Q: The target is an LTXXQ motif family protein, with this sequence: MIPAPELRRQLSRMREAHRQTQRQLDMVDRQITRRMTALIPGLLPRRSHYHRGKPADPGAFLERYRAQVSALTTERQPEIEALSLKLALQEQAIANFIERHGHEAGLSEQVP

The starting binder is a nanobody: EVQLVESGGGVVQPGGSLRLSCAASGFTISDYRMYWYRQAAGIERELIAAILPGGRGFYVDSVKGRFTISRDNSENTMYLQMNSLRAEDTGLYYCARFNSGPSGGPPAGALIWGQGTLVTVSS

Here is the predicted structure of the unmutated complex.
């Protein structure tokens, strides 16, 4: 019932929406990374001019770093989860659309 | 070349557990978002869980807390641990991958499916 050019335009809109959702998830990841970068100076031990100090224990720094990444990720977990599920649903909708309309719309599927 | 093979289905009593496997070939499983779907008789396939390239798992509400998605990158295999199974979990379980490159290459748009593995939860 729907003309083939309209089916192709609908698929294009669905693919654009999927790309936009992926960019949103990528931005959350970049925001976590940017916050980690800003927090790194506070994770380093304070310098002391009075101590013949051994170098800071690299394992202690890595432990604090990993704990902070985990905390920031947990803070954003509901957003990450919502975007990831939205992506999965968008991908299912695109697949169903191609299955139902592919030959009618002349959609090119180089399906493996 | 790209193939997904599910296994591990069976008959189990309510409250029981099963572990499903999805063996992948022709691609590296950790490069893609991977999915578990299920299909009860007379119903369209429904998404139940997903795992991201980074290893984070996500679930629909009906299985959250009962099911755990995971993968073993060295065996190129994804898993679904199903605990506290209920009669409504009965169905054919599929693993799937979106048919596009991991960095957003040309969109083919189709999901790639396995053949499914049957899970029956009954007394």
């Amino acid at each position: 019932m729907i003309p083939a050019p309209e089916l192709r335009r609908q698929l294009s809109r669905m693919r654009e929406a999927h790309r936009q959702t992926q960019r949103q998830l990528d931005m959350v990841d970049r925001q976590i990374t940017r916050r980690m970068t800003a927090l790194i100076p506070g994770l380093l031990p304070r310098r002391s001019h009075y101590h013949r100090g051994k170098p800071a224990d690299p394992g202690a720094f890595l432990e604090r770093y990993r704990a902070q990444v985990s905390a920031l990720t947990t803070e954003r977990q509901p957003e990450i989860e919502a975007l990831s599920l939205k992506l999965a649903l968008q991908e299912q909708a695109i697949a169903n659309f191609i299955e139902r309309h592919g030959h009618e719309a002349g959609l090119s599927e180089q399906v493996p | 070349e790209v193939q997904l093979v599910e296994s591990g289905g069976g008959v189990v009593q309510p409250g029981g557990s099963l572990r499903l496997s999805c063996a992948a070939s022709g691609f590296t499983i950790s490069d893609y978002r991977m999915y578990w779907y299920r299909q009860a008789a007379g119903i369209e396939r429904e998404l139940i869980a997903a795992i991201l390239p980074g290893g984070r798992g996500f679930y629909v509400d009906s299985v959250k807390g009962r099911f755990t998605i995971s993968r073993d990158n060295s065996e190129n295999t994804m898993y679904l641990q199903m605990n506290s199974l209920r009669a409504e979990d009965t169905g054919l379980y599929y693993c799937a991958r979106f048919n596009s490159g991991p960095s957003g290459g040309p969109p083919a748009g189709a999901l790639i499916w396995g053949q499914g593995t049957l899970v029956t939860v009954s007394s």

Where does it sit?

A: On a helical surface. Binder Arg33 and Tyr35 in CDR1 and Phe98 in CDR3 gather around target Glu91, while CDR2 lies against the target between Thr73 and Ser84. Numbering is sequential along each chain, not an antibody scheme. Every structure, gain and loss here is a computational estimate, not a measurement.

Q: What is the expected effect of R33Y with R56I?

A: They are expected to diminish binding. Binder Arg33 forms a salt bridge with target Glu91, hydrogen-bonds to Gln22 and rests against Leu87; binder Arg56 touches target Thr73. The variant has no reliable placement. Losing the salt bridge is a plausible cause, but this step cannot separate the substitutions.

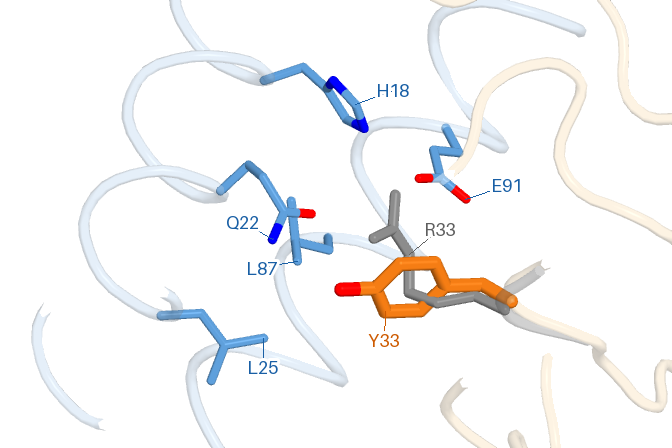
R33Y, with the old side chain gray, the new one orange, and target residues including Gln22, Leu87 and Glu91 blue. In every panel, a dashed line is a polar contact in that particular model; the text goes by what most predictions agree on, which may be fewer bonds.

Q: Is binding gained or reduced with G54S, R56I, G57S and P102G?

A: Gained, in the prediction. Binder Ile56 trades target Thr73 for Ile80, a suitably hydrophobic partner that binder Phe58 gives up. Binder Ser57 adds a backbone hydrogen bond with target Gln77, while positions 54 and 102 make no lasting contact. None earns the credit alone, and all four carry forward as the current lead.

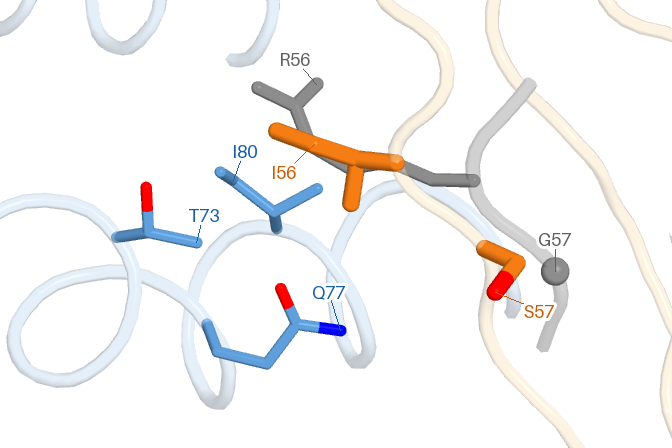
R56I and G57S with target Thr73, Gln77 and Ile80.

Q: Do R33L, S57T, Y59F and F98L strengthen binding?

A: No, predicted binding gets much weaker, and no dependable pose emerges. Leucine cannot replace binder Arg33's charge, and it lacks the ring that binder Phe98 lays against target His18 and Glu91. Either loss could matter.

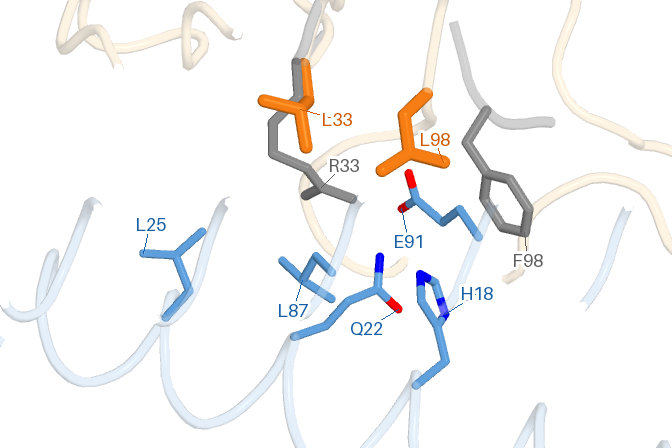
R33L and F98L with target His18, Leu87 and Glu91.

Q: What should F98R with G109L do to binding?

A: They are expected to diminish it greatly. Binder Phe98 loses its ring, and leucine adds bulk where binder Gly109 just grazes target Arg15, Ile94, Ala95 and Ile98. Crowding is possible, but there is no trustworthy pose to confirm it.

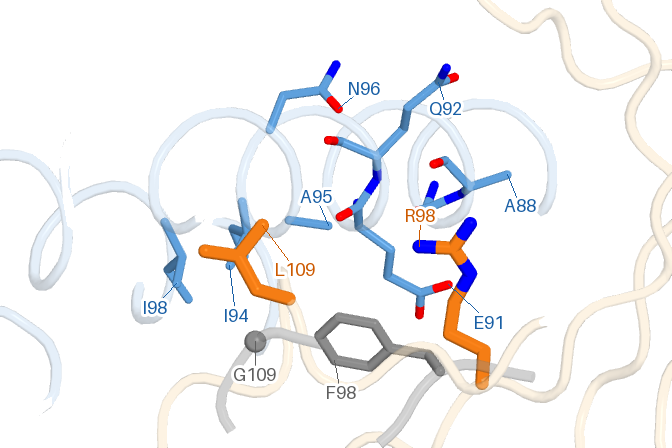
F98R and G109L with target Glu91, Ile94, Ala95 and Ile98.

Q: Is binding gained or reduced with R33Y alone?

A: Sharply reduced, by the prediction, with no settled placement. This isolates binder Arg33. Tyrosine can pack and hydrogen-bond, but it offers target Glu91 no positive charge, which suggests that the salt bridge helps anchor the nanobody.

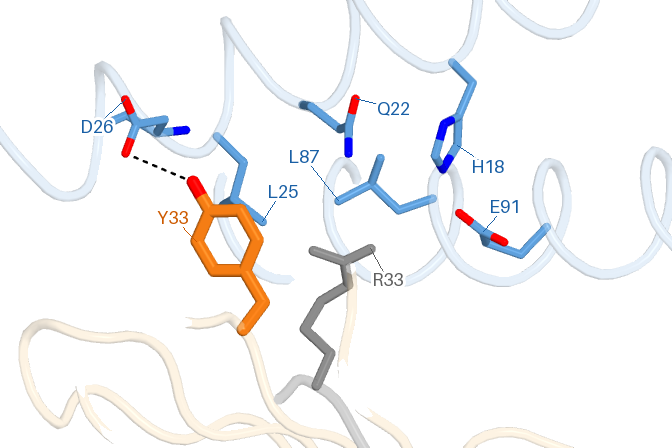
R33Y with target Gln22, Leu25, Asp26 and Glu91.

Q: Does R33Y strengthen binding alongside F98T, A108Y and G109E?

A: No, modelled binding gets weaker. The nanobody shifts: its Tyr33 turns to target Leu25 and Asp26, and its Tyr108 meets target His18 and Val111. Binder Thr98 only brushes target Glu91, and binder Tyr35 lets go of it. The new contacts apparently fail to make up for that.

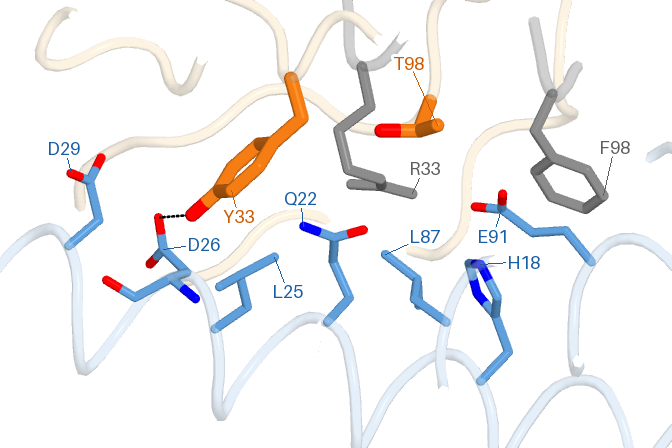
R33Y and F98T with target Leu25, Asp26 and Glu91.

Q: What is expected from R33Y, Y35I, F98M and P107D?

A: Greatly diminished binding is expected, without a credible pose. Binder Arg33, Tyr35 and Phe98 all contact target Glu91, so a salt bridge, a hydrogen bond and ring packing are removed together. Their shares cannot be separated from that of P107D.

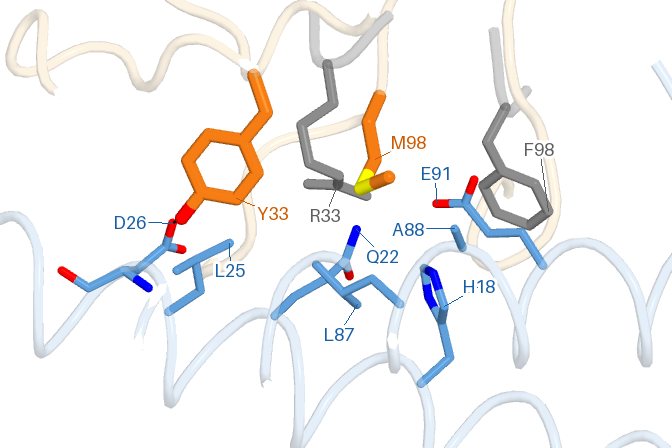
R33Y and F98M with target His18, Leu87 and Glu91.

Q: Is binding gained or reduced with R33G, Y35L, G109I and L111G?

A: Heavily reduced, as computed, and the placement is uncertain. The binder again gives up its polar partners for target Glu91, and glycine removes the side chain that binder Leu111 sets against target Ala95.

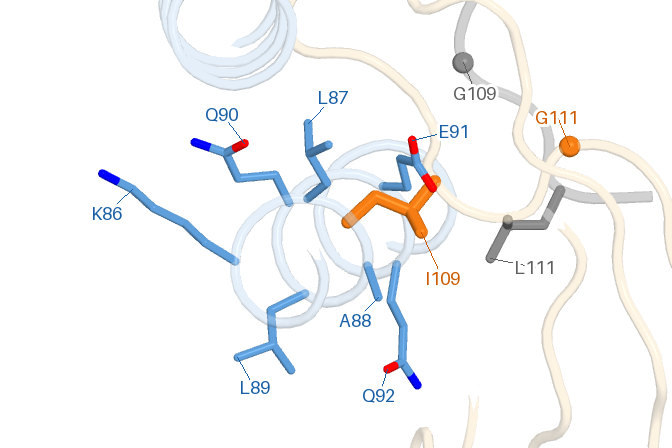
G109I and L111G with the target stretch from Lys86 to Gln92.

Q: Do R33K and L111R strengthen binding?

A: No, predicted binding gets weaker. Binder Lys33 keeps the salt bridge to target Glu91 but loses Leu87. Binder Arg111 still touches target Ala95, adding a hydrogen bond to Asn96 and a salt bridge to Glu99. However, the pose moves, and binder Tyr35 and Phe98 lose packing against target Glu91 and His18, respectively. Those losses may outweigh the added polar contacts.

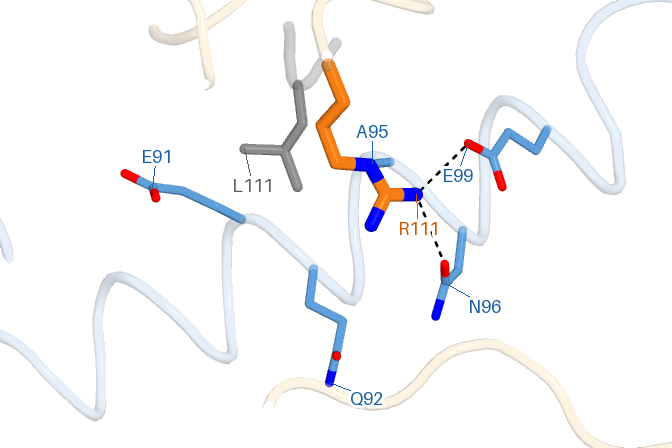
L111R with target Ala95, Asn96 and Glu99.

Q: What is the expected effect of L111E?

A: It is expected to diminish binding. Binder Glu111 hardly reaches target Ala95, whose methyl group probably suits leucine better than a carboxylate. The nanobody shifts and picks up contacts elsewhere, but its Phe58 leaves target Leu85 and its Phe98 leaves target His18.

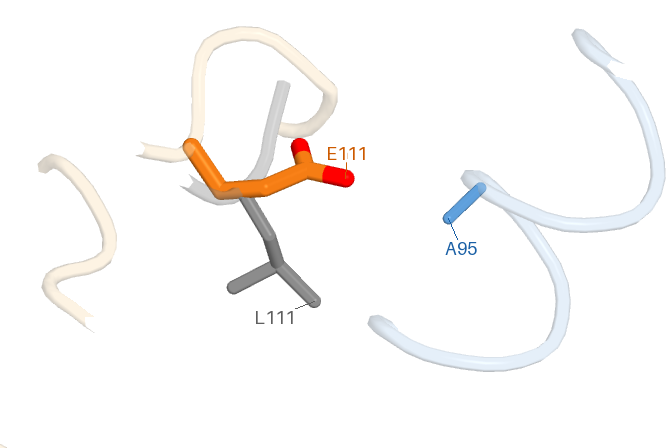
L111E with target Ala95.

Q: Is binding gained or reduced with F58Y and Y59F?

A: Reduced, in the model. Binder Tyr58 keeps target Glu81 and Ser84 but loses Leu85, while position 59 has no steady contact either way. Elsewhere, binder Ser54 gains a hydrogen bond to target Asp29, and binder Ala108 loses one to target Arg15. The added hydroxyl may fit poorly, though Y59F could also contribute.

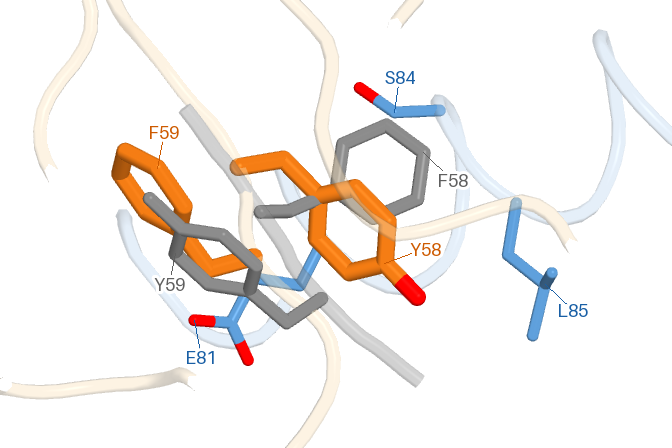
F58Y and Y59F with target Glu81, Ser84 and Leu85.

Q: Do Y35R, F58R, F98M and G109Y strengthen binding?

A: No, computed binding gets far weaker, with no reliable arrangement. The binder's packing rings at 35, 58 and 98 all go. Placing arginines near target Glu91 and Glu81 is evidently not enough in this combination.

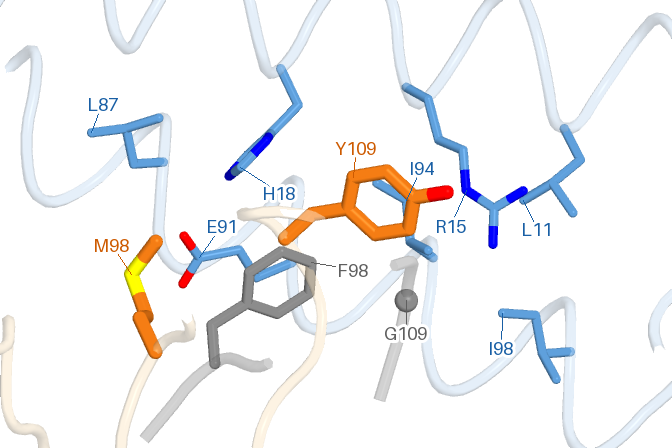
G109Y and F98M with target Arg15, His18, Glu91 and Ile94.

Q: What should L111D do?

A: It is expected to diminish binding greatly, leaving no dependable pose. Aspartate is short and charged, a poor replacement for leucine against target Ala95. Together with L111E, this suggests that acid is unwelcome here, perhaps also because target Glu91 is nearby.

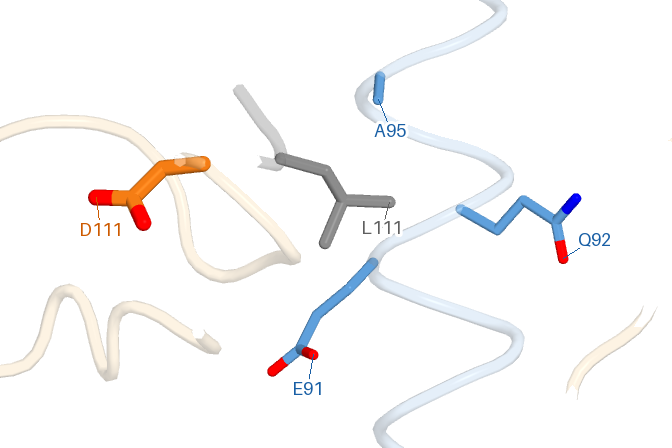
L111D with target Glu91, Gln92 and Ala95.

Q: Is binding gained or reduced with L52Y?

A: Reduced, according to the prediction. Binder Leu52 rests against target Leu25; tyrosine keeps that contact and adds target Ser84. The contacts do not explain the decline.

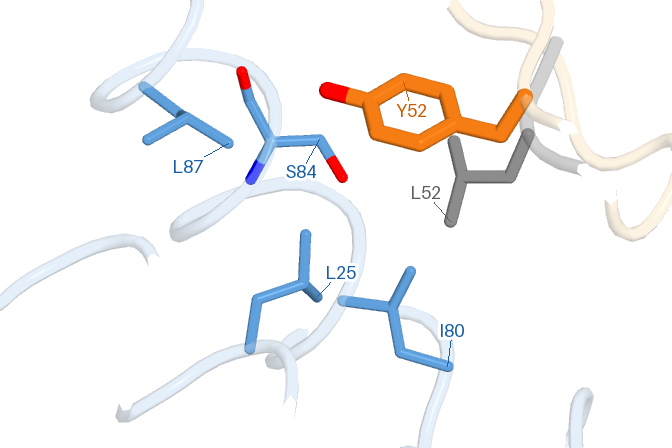
L52Y with target Leu25, Ile80, Ser84 and Leu87.

Q: Do I29L and P106Y strengthen binding?

A: Yes, they are predicted to strengthen it, and both join the current lead. Binder position 29 makes no lasting target contact before or after, and Tyr106 only skims target Gln110. An effect on loop shape is conceivable, but the contacts give no clear reason.

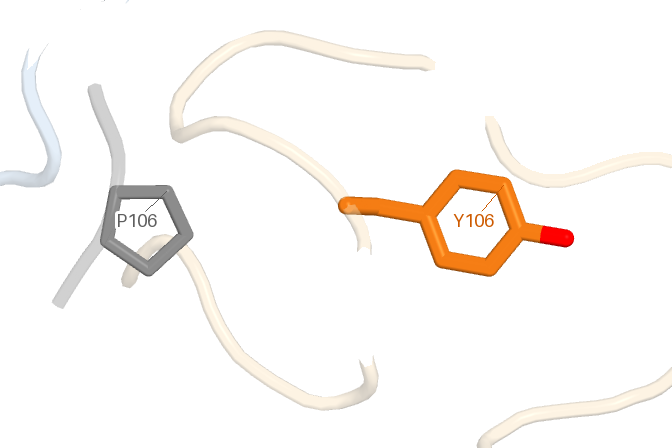
P106Y, with no target residue close enough to be drawn.

Q: What is the expected effect of F58A?

A: It is expected to enhance binding, so the current lead takes it on. Binder Ala58 keeps target Glu81 and Leu85 while giving up Ser84. In the framework, binder Tyr37 gains a hydrogen bond to the backbone of target Ala88, and binder Leu47 gains target Leu85 and Leu89. Removing the ring may let the framework settle against the helix, although CDR3 loses some packing.

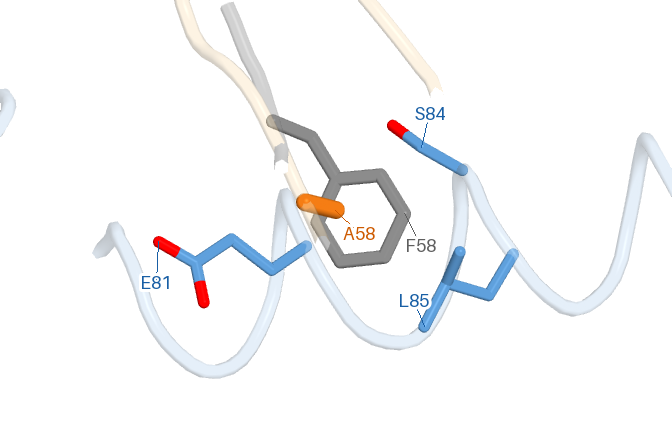
F58A with target Glu81, Ser84 and Leu85.

Q: Is binding gained or reduced with Y35W, Y59S, F98H and G109E?

A: Greatly reduced, as modelled. Binder His98 hydrogen-bonds to target Glu91, but in the shifted pose binder Arg33 loses its salt bridge, and binder Trp35 lies on target Leu87 without tyrosine's hydrogen bond. The framework loses contacts too. One new bond seems a poor exchange for that network.

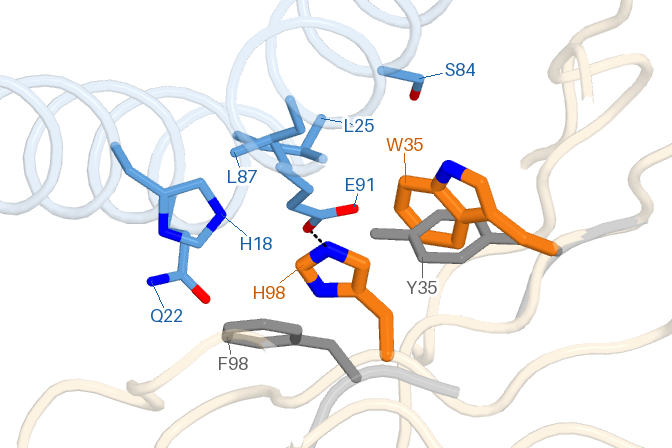
Y35W and F98H with target Gln22, Leu87 and Glu91.

Q: Do A58L and G101P strengthen binding?

A: No, predicted binding gets much weaker. Binder Leu58 touches target Glu81 and Ser84 but not Leu85. The pose moves, breaking the framework's hydrogen bonds to target Ala88 and Gln92 and its packing against Leu85. That fits bulk at 58 holding the framework away, though proline could also distort CDR3.

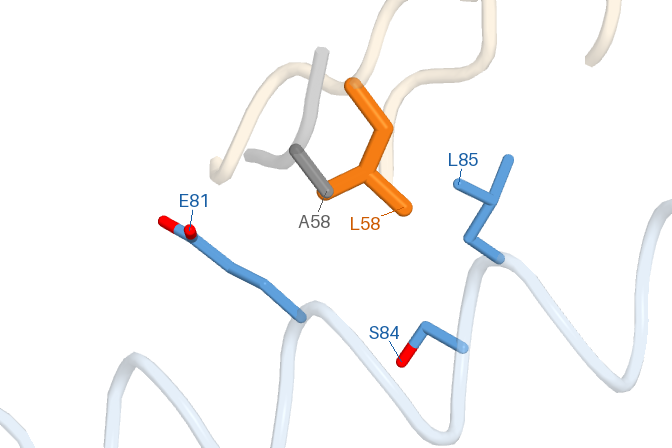
A58L with target Glu81, Ser84 and Leu85.

Q: Which design is best overall?

A: The one carrying I29L, G54S, R56I, G57S, F58A, P102G and P106Y. It is predicted to bind far better than the start, with a confidently modelled interface: EVQLVESGGGVVQPGGSLRLSCAASGFTLSDYRMYWYRQAAGIERELIAAILPSGISAYVDSVKGRFTISRDNSENTMYLQMNSLRAEDTGLYYCARFNSGGSGGYPAGALIWGQGTLVTVSS

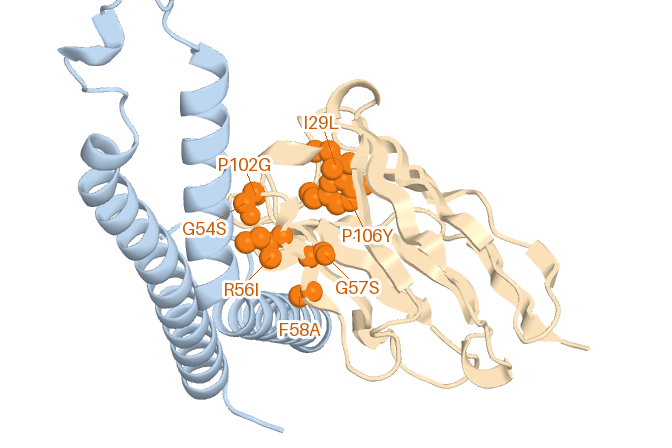
The final complex, with the target pale blue, the binder pale orange and side chains that differ from the start as orange spheres.

Q: What does this target want from a binder?

A: The predictions favor surrounding target Glu91 with binder Arg33 for a salt bridge, Tyr35 for a hydrogen bond, and Phe98 for packing that extends to target His18. Only Arg33 is changed in isolation, so the case for the two rings is less direct.

Around that core, they favor aliphatic side chains: binder Leu52 against target Leu25, binder Ile56 against target Thr73 and Ile80, and binder Leu111 against target Gln92 and Ala95. A small alanine at binder position 58 appears to help framework Tyr37 and Leu47 meet the helix, while binder Arg45 makes a backbone hydrogen bond with target Gln92.

On the binder, they disfavor losing arginine at 33, acid at 111, tyrosine at 52 and probably bulk at 58. Replacing Gly109 fares poorly too, though always alongside other substitutions. Above all, they favor preserving the network around target Glu91 over adding contacts at its expense.